The binder covers a patch of strands and adjoining loops on the copper(I)-binding protein of Mesocricetibacter intestinalis. The strands offer both hydrophobic and acidic side chains, while the loops carry several polar ones.

The target sequence, which may be one domain of the protein, is: MYLYSLFGESGRAYRRHSPVMFLFKGALKKTWRFLTALFLTAFYALPLQAAMEVSGVSVFAVEAHQPTAIFMRLHNLGEEGVNLVMAESDLSTRLELHGSRQGHMHALNAIEIPAQASVELKRGGLHIMLFDVEKTLHKGESMPLTLYFDNGEVIKTAAQVIGD

The starting design is a 74-residue minibinder with four helices: MTSQERALSILAGLRRGAEKVRDNNPEAYREFIALIDEYERLIRENPDRADEIMREFQRSPDFVGLLRRLRAAA

Here is the predicted structure of the unmutated complex.
Amino acid sequence: MYLYSLFGESGRAYRRHSPVMFLFKGALKKTWRFLTALFLTAFYALPLQAAMEVSGVSVFAVEAHQPTAIFMRLHNLGEEGVNLVMAESDLSTRLELHGSRQGHMHALNAIEIPAQASVELKRGGLHIMLFDVEKTLHKGESMPLTLYFDNGEVIKTAAQVIGD
Amino acid sequence: MTSQERALSILAGLRRGAEKVRDNNPEAYREFIALIDEYERLIRENPDRADEIMREFQRSPDFVGLLRRLRAAA
Repeated sequence: MYLYSLFGESGRAYRRHSPVMFLFKGALKKTWRFLTALFLTAFYALPLQAAMEVSGVSVFAVEAHQPTAIFMRLHNLGEEGVNLVMAESDLSTRLELHGSRQGHMHALNAIEIPAQASVELKRGGLHIMLFDVEKTLHKGESMPLTLYFDNGEVIKTAAQVIGD
Repeated sequence: MTSQERALSILAGLRRGAEKVRDNNPEAYREFIALIDEYERLIRENPDRADEIMREFQRSPDFVGLLRRLRAAA
């Protein structure tokens, strides 16, 4: 009679592994759904971020009705290339996007900023020409500037007036 | 890339960007798209003048005024 109790039922009751297997499957399913929801939420958040960042905006000091140059760093946080297509300021009727080739300045229709890249507008390279400022720009002043990108972004900033 | 291809690519980008902000000013949107359509036609008809035509577009009071109206923050 006691041989009954020791062999049959104790060994079979040790099939606890099956409950652990079902729990693991269930936990994996739940984890999978959470990862899917997290992925969709992350996708949802991307459209709320600005693609373009602008920093280091400066302009050379200049007497009224003379030309000057604007410099900056443009960083594209987005997944697609973006073009700067226009710049404007209340202090001038004419701003142009310019490049330099073989030491010669030339007008550009756009400045392209590749996806996930930075482009620097600097002396001797890409820059914004400002023709005929309406008033003298003194070192230490700030000049309002608006930048327009082909992706629909508009960035309102200010250029720091610097000595050349 | 040819001057025509660059100009048309910029205009295509401006069209897509305007669509994203169309509801800011639907009248300015319609006028802006009509202006883009006109200049796309001019550039296609005059590929050797594409850069000149594009500069005239971007300097025009119509482009500047419409871009401001369409992309102005409320």

All structures and binding effects described here are computed predictions, and however reasonable they look, none has been measured.

At the start, the binder's helix 1 rests against target Asn109, Ala110 and Asp150, and helix 3 meets Val85, Glu96 and Asn109. Helix 4 lies over target Met86, Glu88 and the stretch from Tyr148 to Val154. Every substitution is in the binder, and every residue numbered above 74 belongs to the target.

The first variant, p.Gln58Leu in helix 3, is predicted to weaken binding greatly. Gln58 hydrogen-bonds to the backbone of target Val85 and Asn109, bridging a strand and a loop, and also leans against Asn109. Leucine is similar in size but has no amide to make those bonds, which may be why the variant cannot be placed reliably on the target.

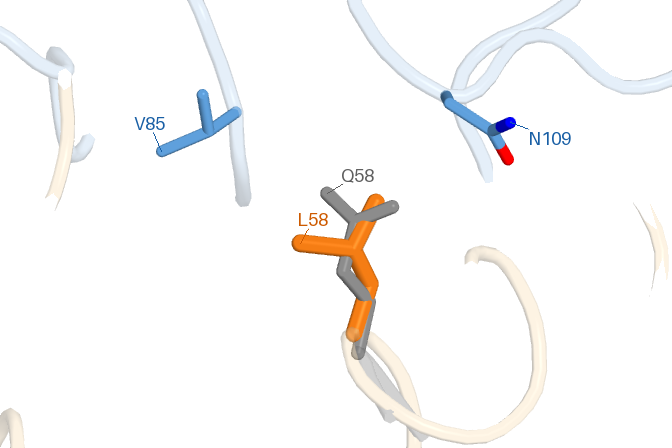
The p.Gln58Leu variant is laid onto the earlier design's pose, with the old side chain gray, the new one orange, and target Val85 and Asn109 blue. Here and below, any dashes link polar atoms that lie close in one sampled model; the text counts only contacts that most of the models share.

With p.Met54Tyr, one turn earlier in the same helix, predicted binding is weaker than for the starting design. Methionine and tyrosine both lie against target Asn109, so the contacts do not explain why the ring fares worse here than the flexible chain.

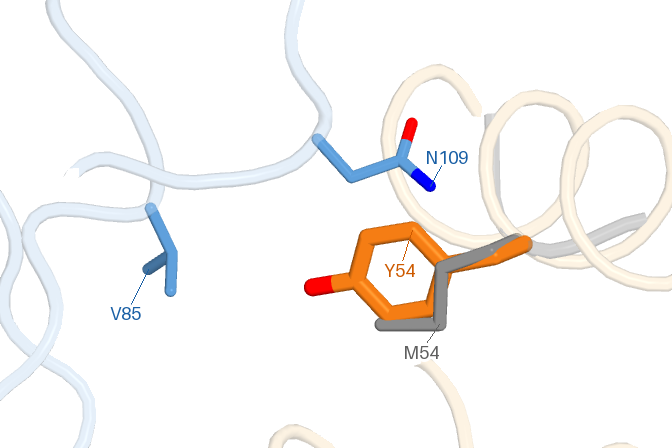
The p.Met54Tyr substitution is shown with target Val85 and Asn109, the old binder laid onto the new pose.

Back at position 58, p.Gln58Ile is expected to reduce affinity sharply. No dependable binding arrangement emerges. Like leucine, isoleucine cannot replace the glutamine's hydrogen bonds to the target backbone, so the missing polar group is a likelier cause than the way either side chain branches.

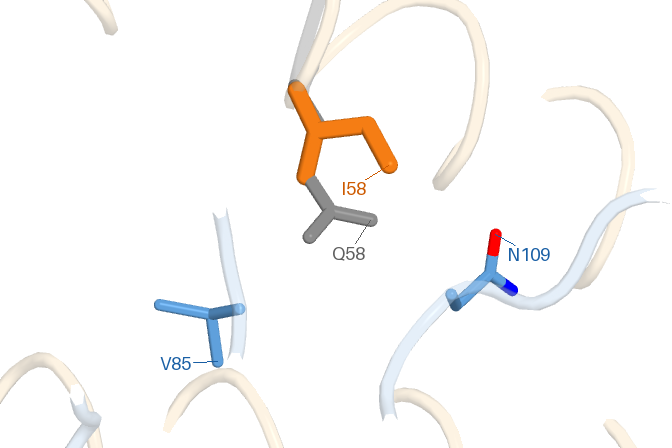
The p.Gln58Ile variant is laid onto the earlier design's pose beside target Val85 and Asn109.

In helix 2, p.Pro26Glu is predicted to strengthen binding greatly, and it becomes the best design so far. Neither residue makes steady contact with the target, but elsewhere binder Arg71 gains a hydrogen bond to the backbone of target Glu153. Proline restricts its backbone and glutamate is comfortable in a helix, so the change may let the bundle settle differently, though that is only an inference. Glu26 is carried forward.

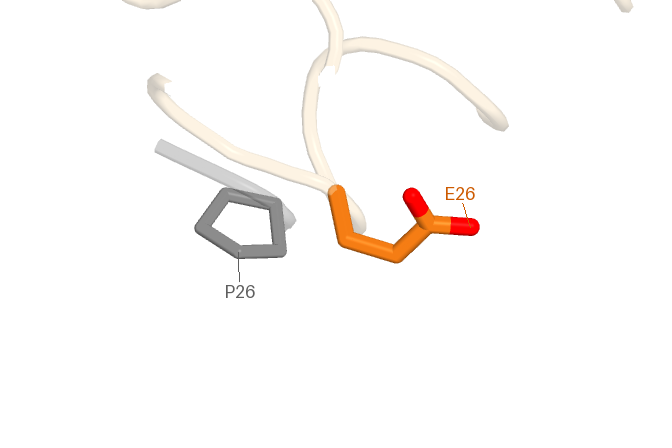
The p.Pro26Glu substitution is shown with no target residue near enough to draw.

At the binder's C terminus, p.Ala74Met makes predicted binding much weaker than that of the Glu26 design. This loop position has no lasting contact with the target as either alanine or methionine, yet the bond from Arg71 to target Glu153 disappears. The effect appears to be indirect, and the contacts do not reveal its route.

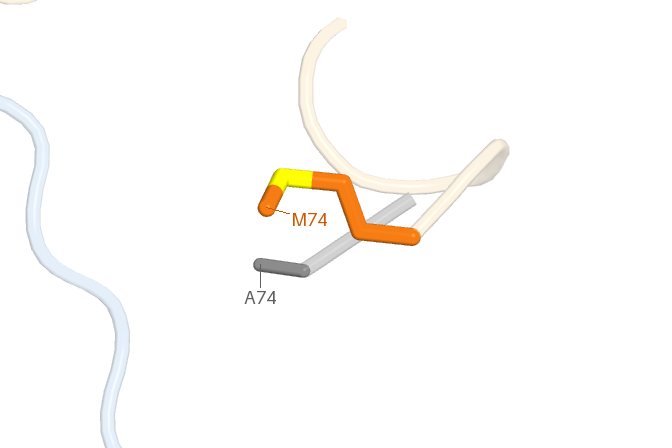
For p.Ala74Met, the old binder is laid onto the new pose, with no target residue close enough to show.

A large reduction in affinity is expected from p.Gln58Thr in helix 3. Where glutamine bonds to the backbone of target Val85 and Asn109, threonine only grazes Val85 and Met86. Binder Asp51 gains a backbone hydrogen bond with Asn109, but Ile10 loses its contact with that residue and Arg71 loses its bond to Glu153. Threonine is polar but short, which suggests that this position needs reach as well as the ability to hydrogen-bond.

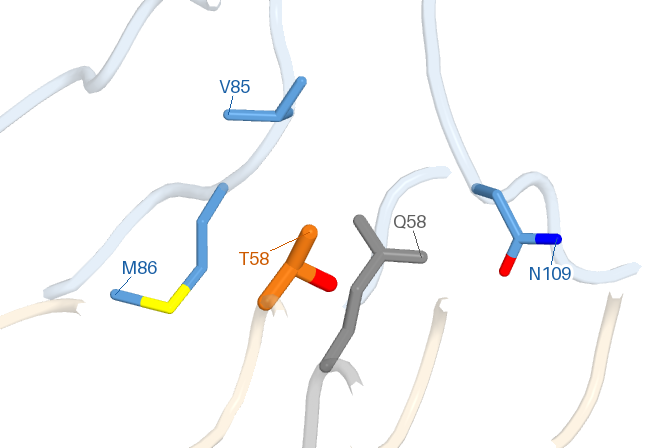
The p.Gln58Thr substitution appears with target Val85, Met86 and Asn109.

The helix 1 substitution p.Gly17Leu is predicted to weaken binding severely. Gly17 just brushes the target loop at Asp150 and Asn151, along with the adjacent Gly152, and with leucine the binder's placement becomes uncertain. Having no side chain probably lets glycine bring the helix closer to this loop than leucine allows.

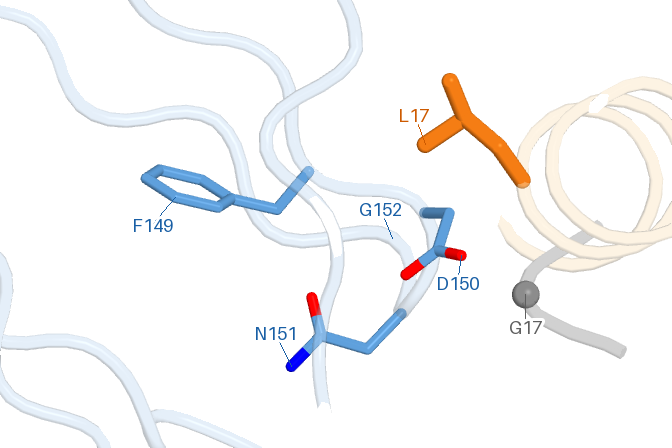
The p.Gly17Leu substitution is drawn beside target Phe149, Asp150, Asn151 and Gly152.

One turn away, p.Leu14Phe also gives much weaker predicted binding. In the best design so far, Leu14 nestles against target Val85 and Asp150, whereas the phenylalanine variant has no well-defined position on the target. Both side chains are hydrophobic, so the larger, flatter ring may simply be a poor fit.

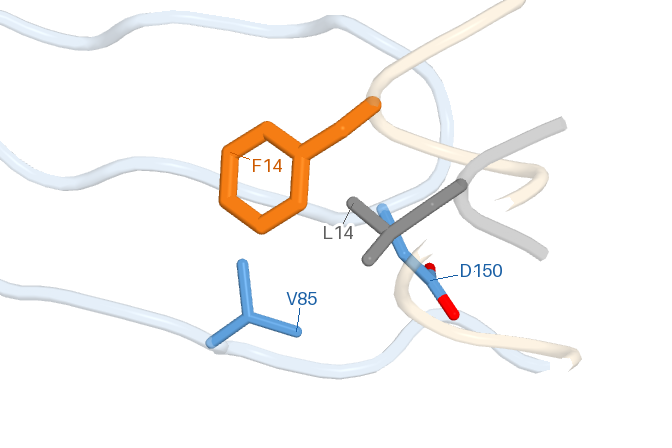
The p.Leu14Phe substitution is shown with target Val85 and Asp150.

The variant p.Arg55Leu, in helix 3, is expected to reduce affinity. Arginine and leucine each make only glancing contact with target Asn109, leaving no clear lost interaction to blame. Replacing a charge with a hydrophobic group at the rim of the interface could be unfavorable in itself.

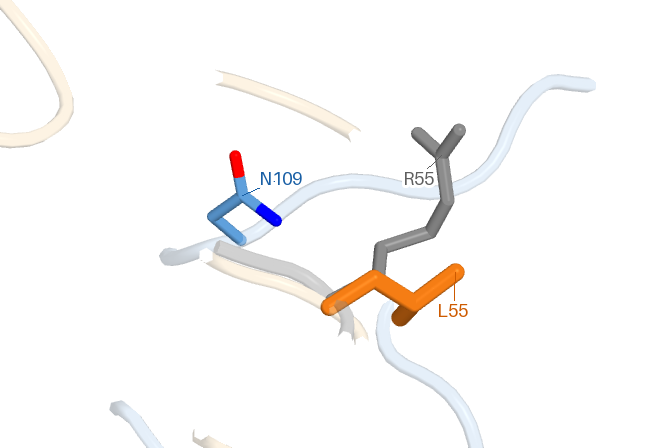
The p.Arg55Leu substitution appears next to target Asn109.

In helix 4, p.Arg71Lys is predicted to weaken binding by a wide margin. Arg71 hydrogen-bonds to the backbone of target Phe149 and Glu153 and lies across Gly152 and Val154, while the lysine variant yields no trustworthy model of the complex. Positive charge alone is evidently not enough. Lysine lacks the broad, flat guanidinium group, which offers both a packing surface and several hydrogen-bond donors.

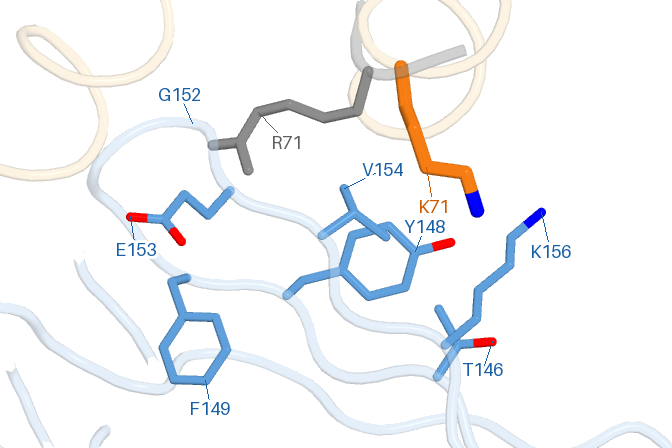
The p.Arg71Lys variant is laid onto the earlier design's pose among target residues including Tyr148, Phe149, Gly152, Glu153 and Val154.

Made now in the Glu26 design, p.Met54Tyr is expected to enhance affinity. As before, both methionine and tyrosine rest on target Asn109. A ring can lie favorably against an asparagine amide, but the contacts do not explain the reversal from the earlier result. The two parent sequences differ only at position 26, so a substitution's predicted effect can depend on a residue outside the interface. The best design so far now carries p.Pro26Glu/p.Met54Tyr.

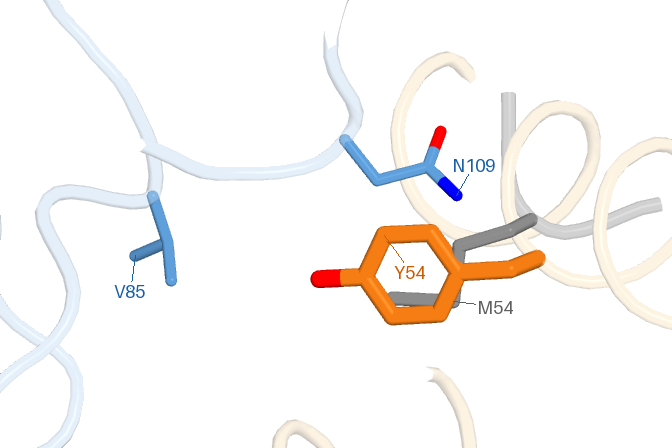
The p.Met54Tyr substitution is drawn with target Val85 and Asn109.

Predicted binding is far weaker with p.Arg68Tyr in helix 4. Arg68 forms a salt bridge with Glu88 on a target strand, and a neutral tyrosine cannot supply that pairing. Losing it plausibly accounts for the variant's failure to settle convincingly on the target.

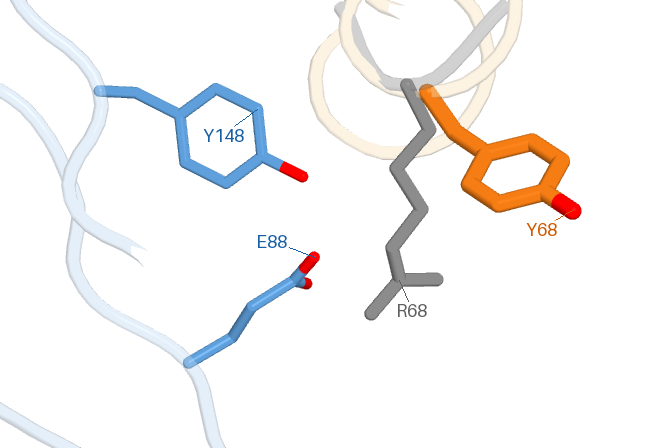
The p.Arg68Tyr variant is laid onto the earlier design's pose near target Glu88 and Tyr148.

In helix 1, p.Leu14Glu is expected to reduce affinity greatly. The leucine's packing against target Val85 and Asp150 gives way to an uncertain binding arrangement. Glutamate would put a negative charge beside both a hydrophobic valine and an acidic aspartate, a likely mismatch with each.

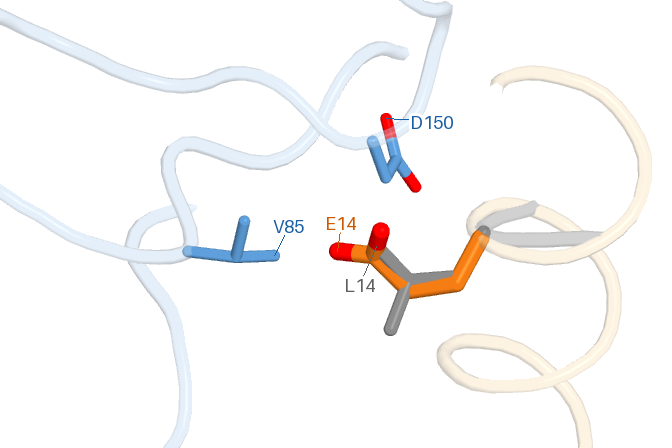
The p.Leu14Glu variant is laid onto the earlier design's pose beside target Val85 and Asp150.

Nearby, p.Gly17Arg is predicted to weaken binding drastically. Glycine skims target Asp150, Asn151 and Gly152, but the arginine variant cannot be positioned with any assurance. Although arginine could in principle pair with Asp150, it fares as poorly as leucine, which points to a shortage of room whatever the charge.

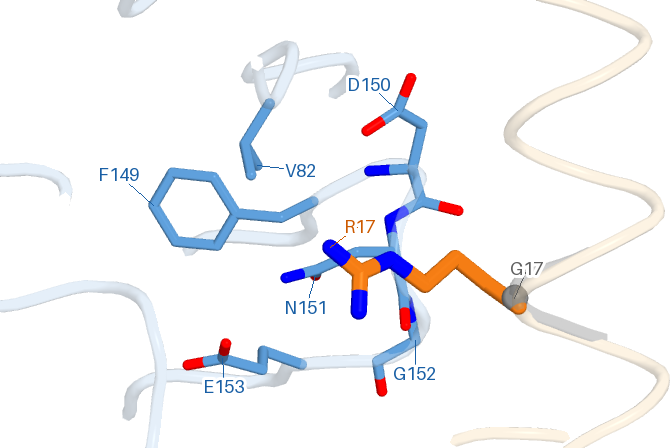
The p.Gly17Arg variant is laid onto the earlier design's pose with target Val82 and Phe149 through Glu153.

Repeated with Glu26 and Tyr54 present, p.Gln58Leu again leaves predicted binding much weaker. Gln58 still bonds to the backbone of target Val85 and Asn109 in the best design so far, and leucine again produces no reliable complex. The two retained substitutions apparently do not make those bonds dispensable.

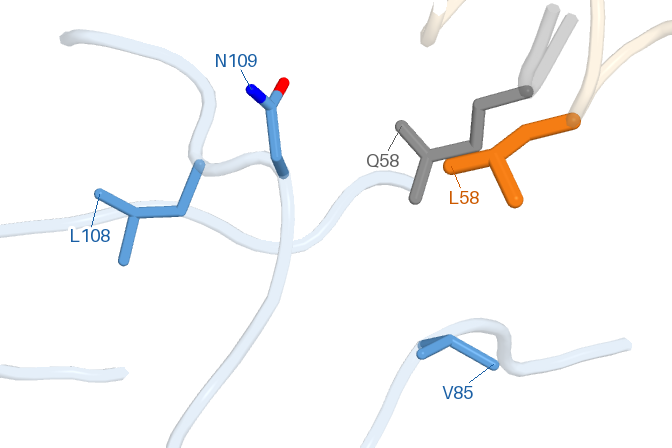
The p.Gln58Leu substitution is shown with target Val85, Leu108 and Asn109.

The helix 4 substitution p.Arg71Phe is predicted to strengthen binding. Beforehand, Arg71 lies against target Tyr148, Gly152 and Val154 and hydrogen-bonds to the backbone of Phe149, Gly152 and Glu153. Phenylalanine gives up those bonds and the Val154 contact but stays against Tyr148 and Gly152. Meanwhile, binder Gly17 gains a backbone-to-backbone hydrogen bond with target Asp150, and binder Val21 comes to rest on Gly152.

A flat ring suits a surface made of a tyrosine and a glycine, and it may let helix 1 sit closer. Together with the lysine result, this suggests that a planar group matters more here than a charge. Phe71 joins Glu26 and Tyr54 in the best design so far.

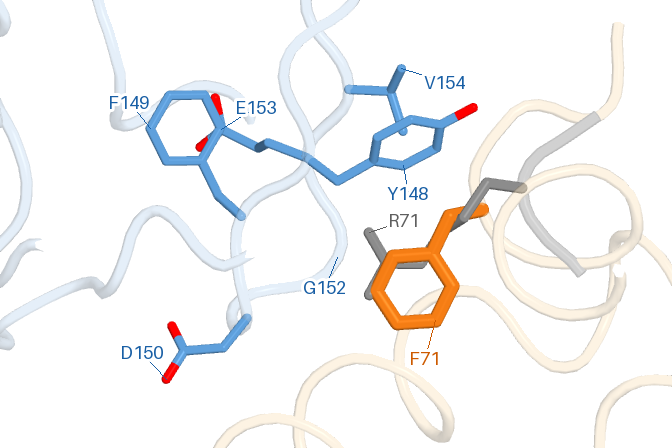
The p.Arg71Phe substitution appears with target Tyr148, Phe149, Asp150, Gly152, Glu153 and Val154.

One turn earlier in helix 4, p.Leu67Trp is expected to reduce affinity steeply. Leucine sits against target Met86 and Tyr148, while tryptophan keeps Tyr148 and trades Met86 for Val85. Binder Phe71 exchanges its Tyr148 contact for Val154, and helix 1 loses both the Gly17 bond to Asp150 and the Val21 contact with Gly152. The bulky indole seems to push neighboring parts of the interface out of place.

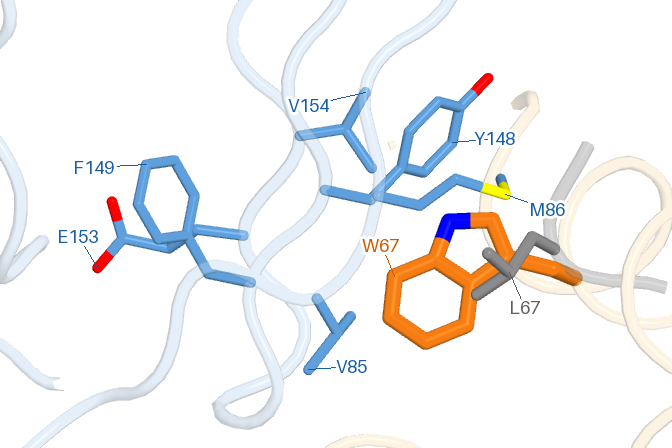
The p.Leu67Trp substitution is drawn with target Val85, Met86, Tyr148, Phe149, Glu153 and Val154.

With p.Leu14Tyr in helix 1, predicted binding is much weaker. Tyrosine keeps the leucine's contact with target Val85 but not with Asp150. The backbone bond from Gly17 to Asp150 also goes, as does the packing of Phe71 against Tyr148. As with phenylalanine at this position, the ring may be too large for the helix to seat closely.

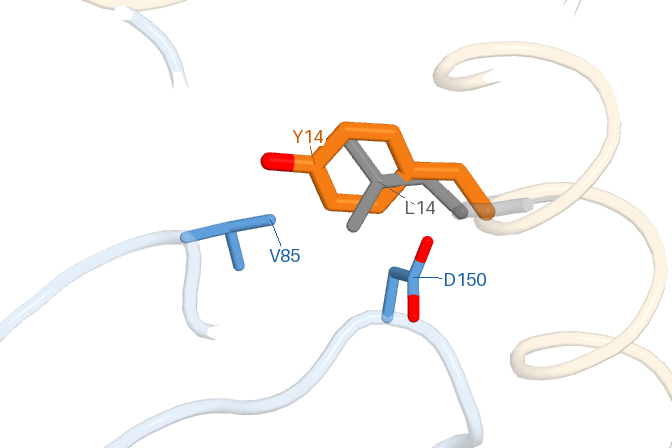
The p.Leu14Tyr substitution is shown beside target Val85 and Asp150.

In helix 3, p.Tyr54Arg is predicted to weaken binding greatly. Arginine lies against target Asn109 as tyrosine does and even adds a hydrogen bond to it, so the contacts do not account for the loss. One possibility is that partly burying a flexible, charged side chain costs more than the new bond returns.

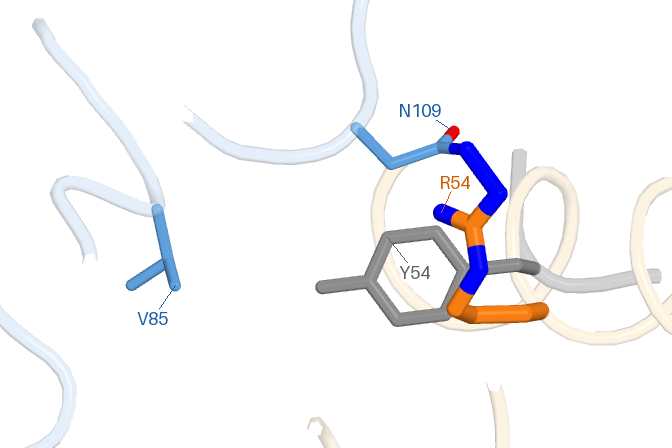
The p.Tyr54Arg substitution appears with target Val85 and Asn109.

The best design overall is p.Pro26Glu/p.Met54Tyr/p.Arg71Phe. Its interface is modelled with confidence, and its predicted binding is much stronger than that of the starting design.

Its sequence is: MTSQERALSILAGLRRGAEKVRDNNEEAYREFIALIDEYERLIRENPDRADEIYREFQRSPDFVGLLRRLFAAA

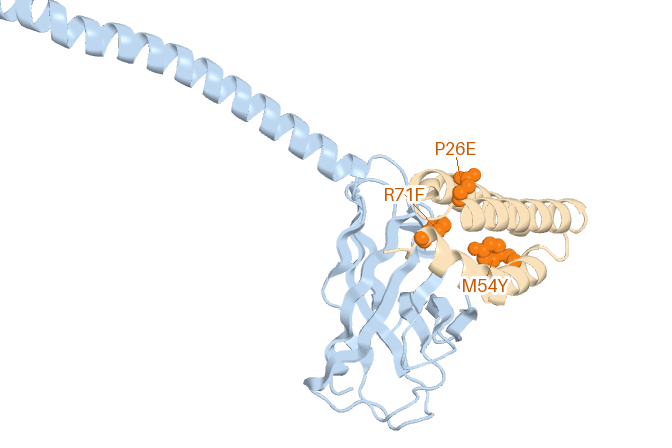
The whole final complex is shown with the target pale blue, the binder pale orange, and the side chains changed by p.Pro26Glu/p.Met54Tyr/p.Arg71Phe as orange spheres.

For this target, the predictions favor a binder that combines hydrogen bonds to the target backbone with closely fitted hydrophobic packing. On helix 3, they favor glutamine at position 58, whose amide reaches the backbone of target Val85 and Asn109, over leucine, isoleucine or the shorter threonine. Beside Asn109, tyrosine is preferred to methionine or arginine at position 54 when Glu26 is present. Binder Ile10 and Asp51 also engage Asn109, and Arg59 pairs with target Glu96 despite the like charge of nearby Arg94, but no variant tests these three positions.

On helix 1, the predictions favor a close approach to the target's Asp150 loop. That means leucine at position 14, avoiding aromatic or acidic replacements, and glycine at 17, avoiding bulky ones. On helix 4, they favor leucine over tryptophan at 67 against target Met86 and Tyr148, and arginine at 68 to pair with Glu88. Position 71 does best with a flat side chain over target Tyr148 and Gly152, with phenylalanine ahead of arginine and lysine to be avoided. Beyond the main contacts, the predictions favor glutamate over proline at 26, and keeping Arg55 and Ala74 over the hydrophobic replacements tried there.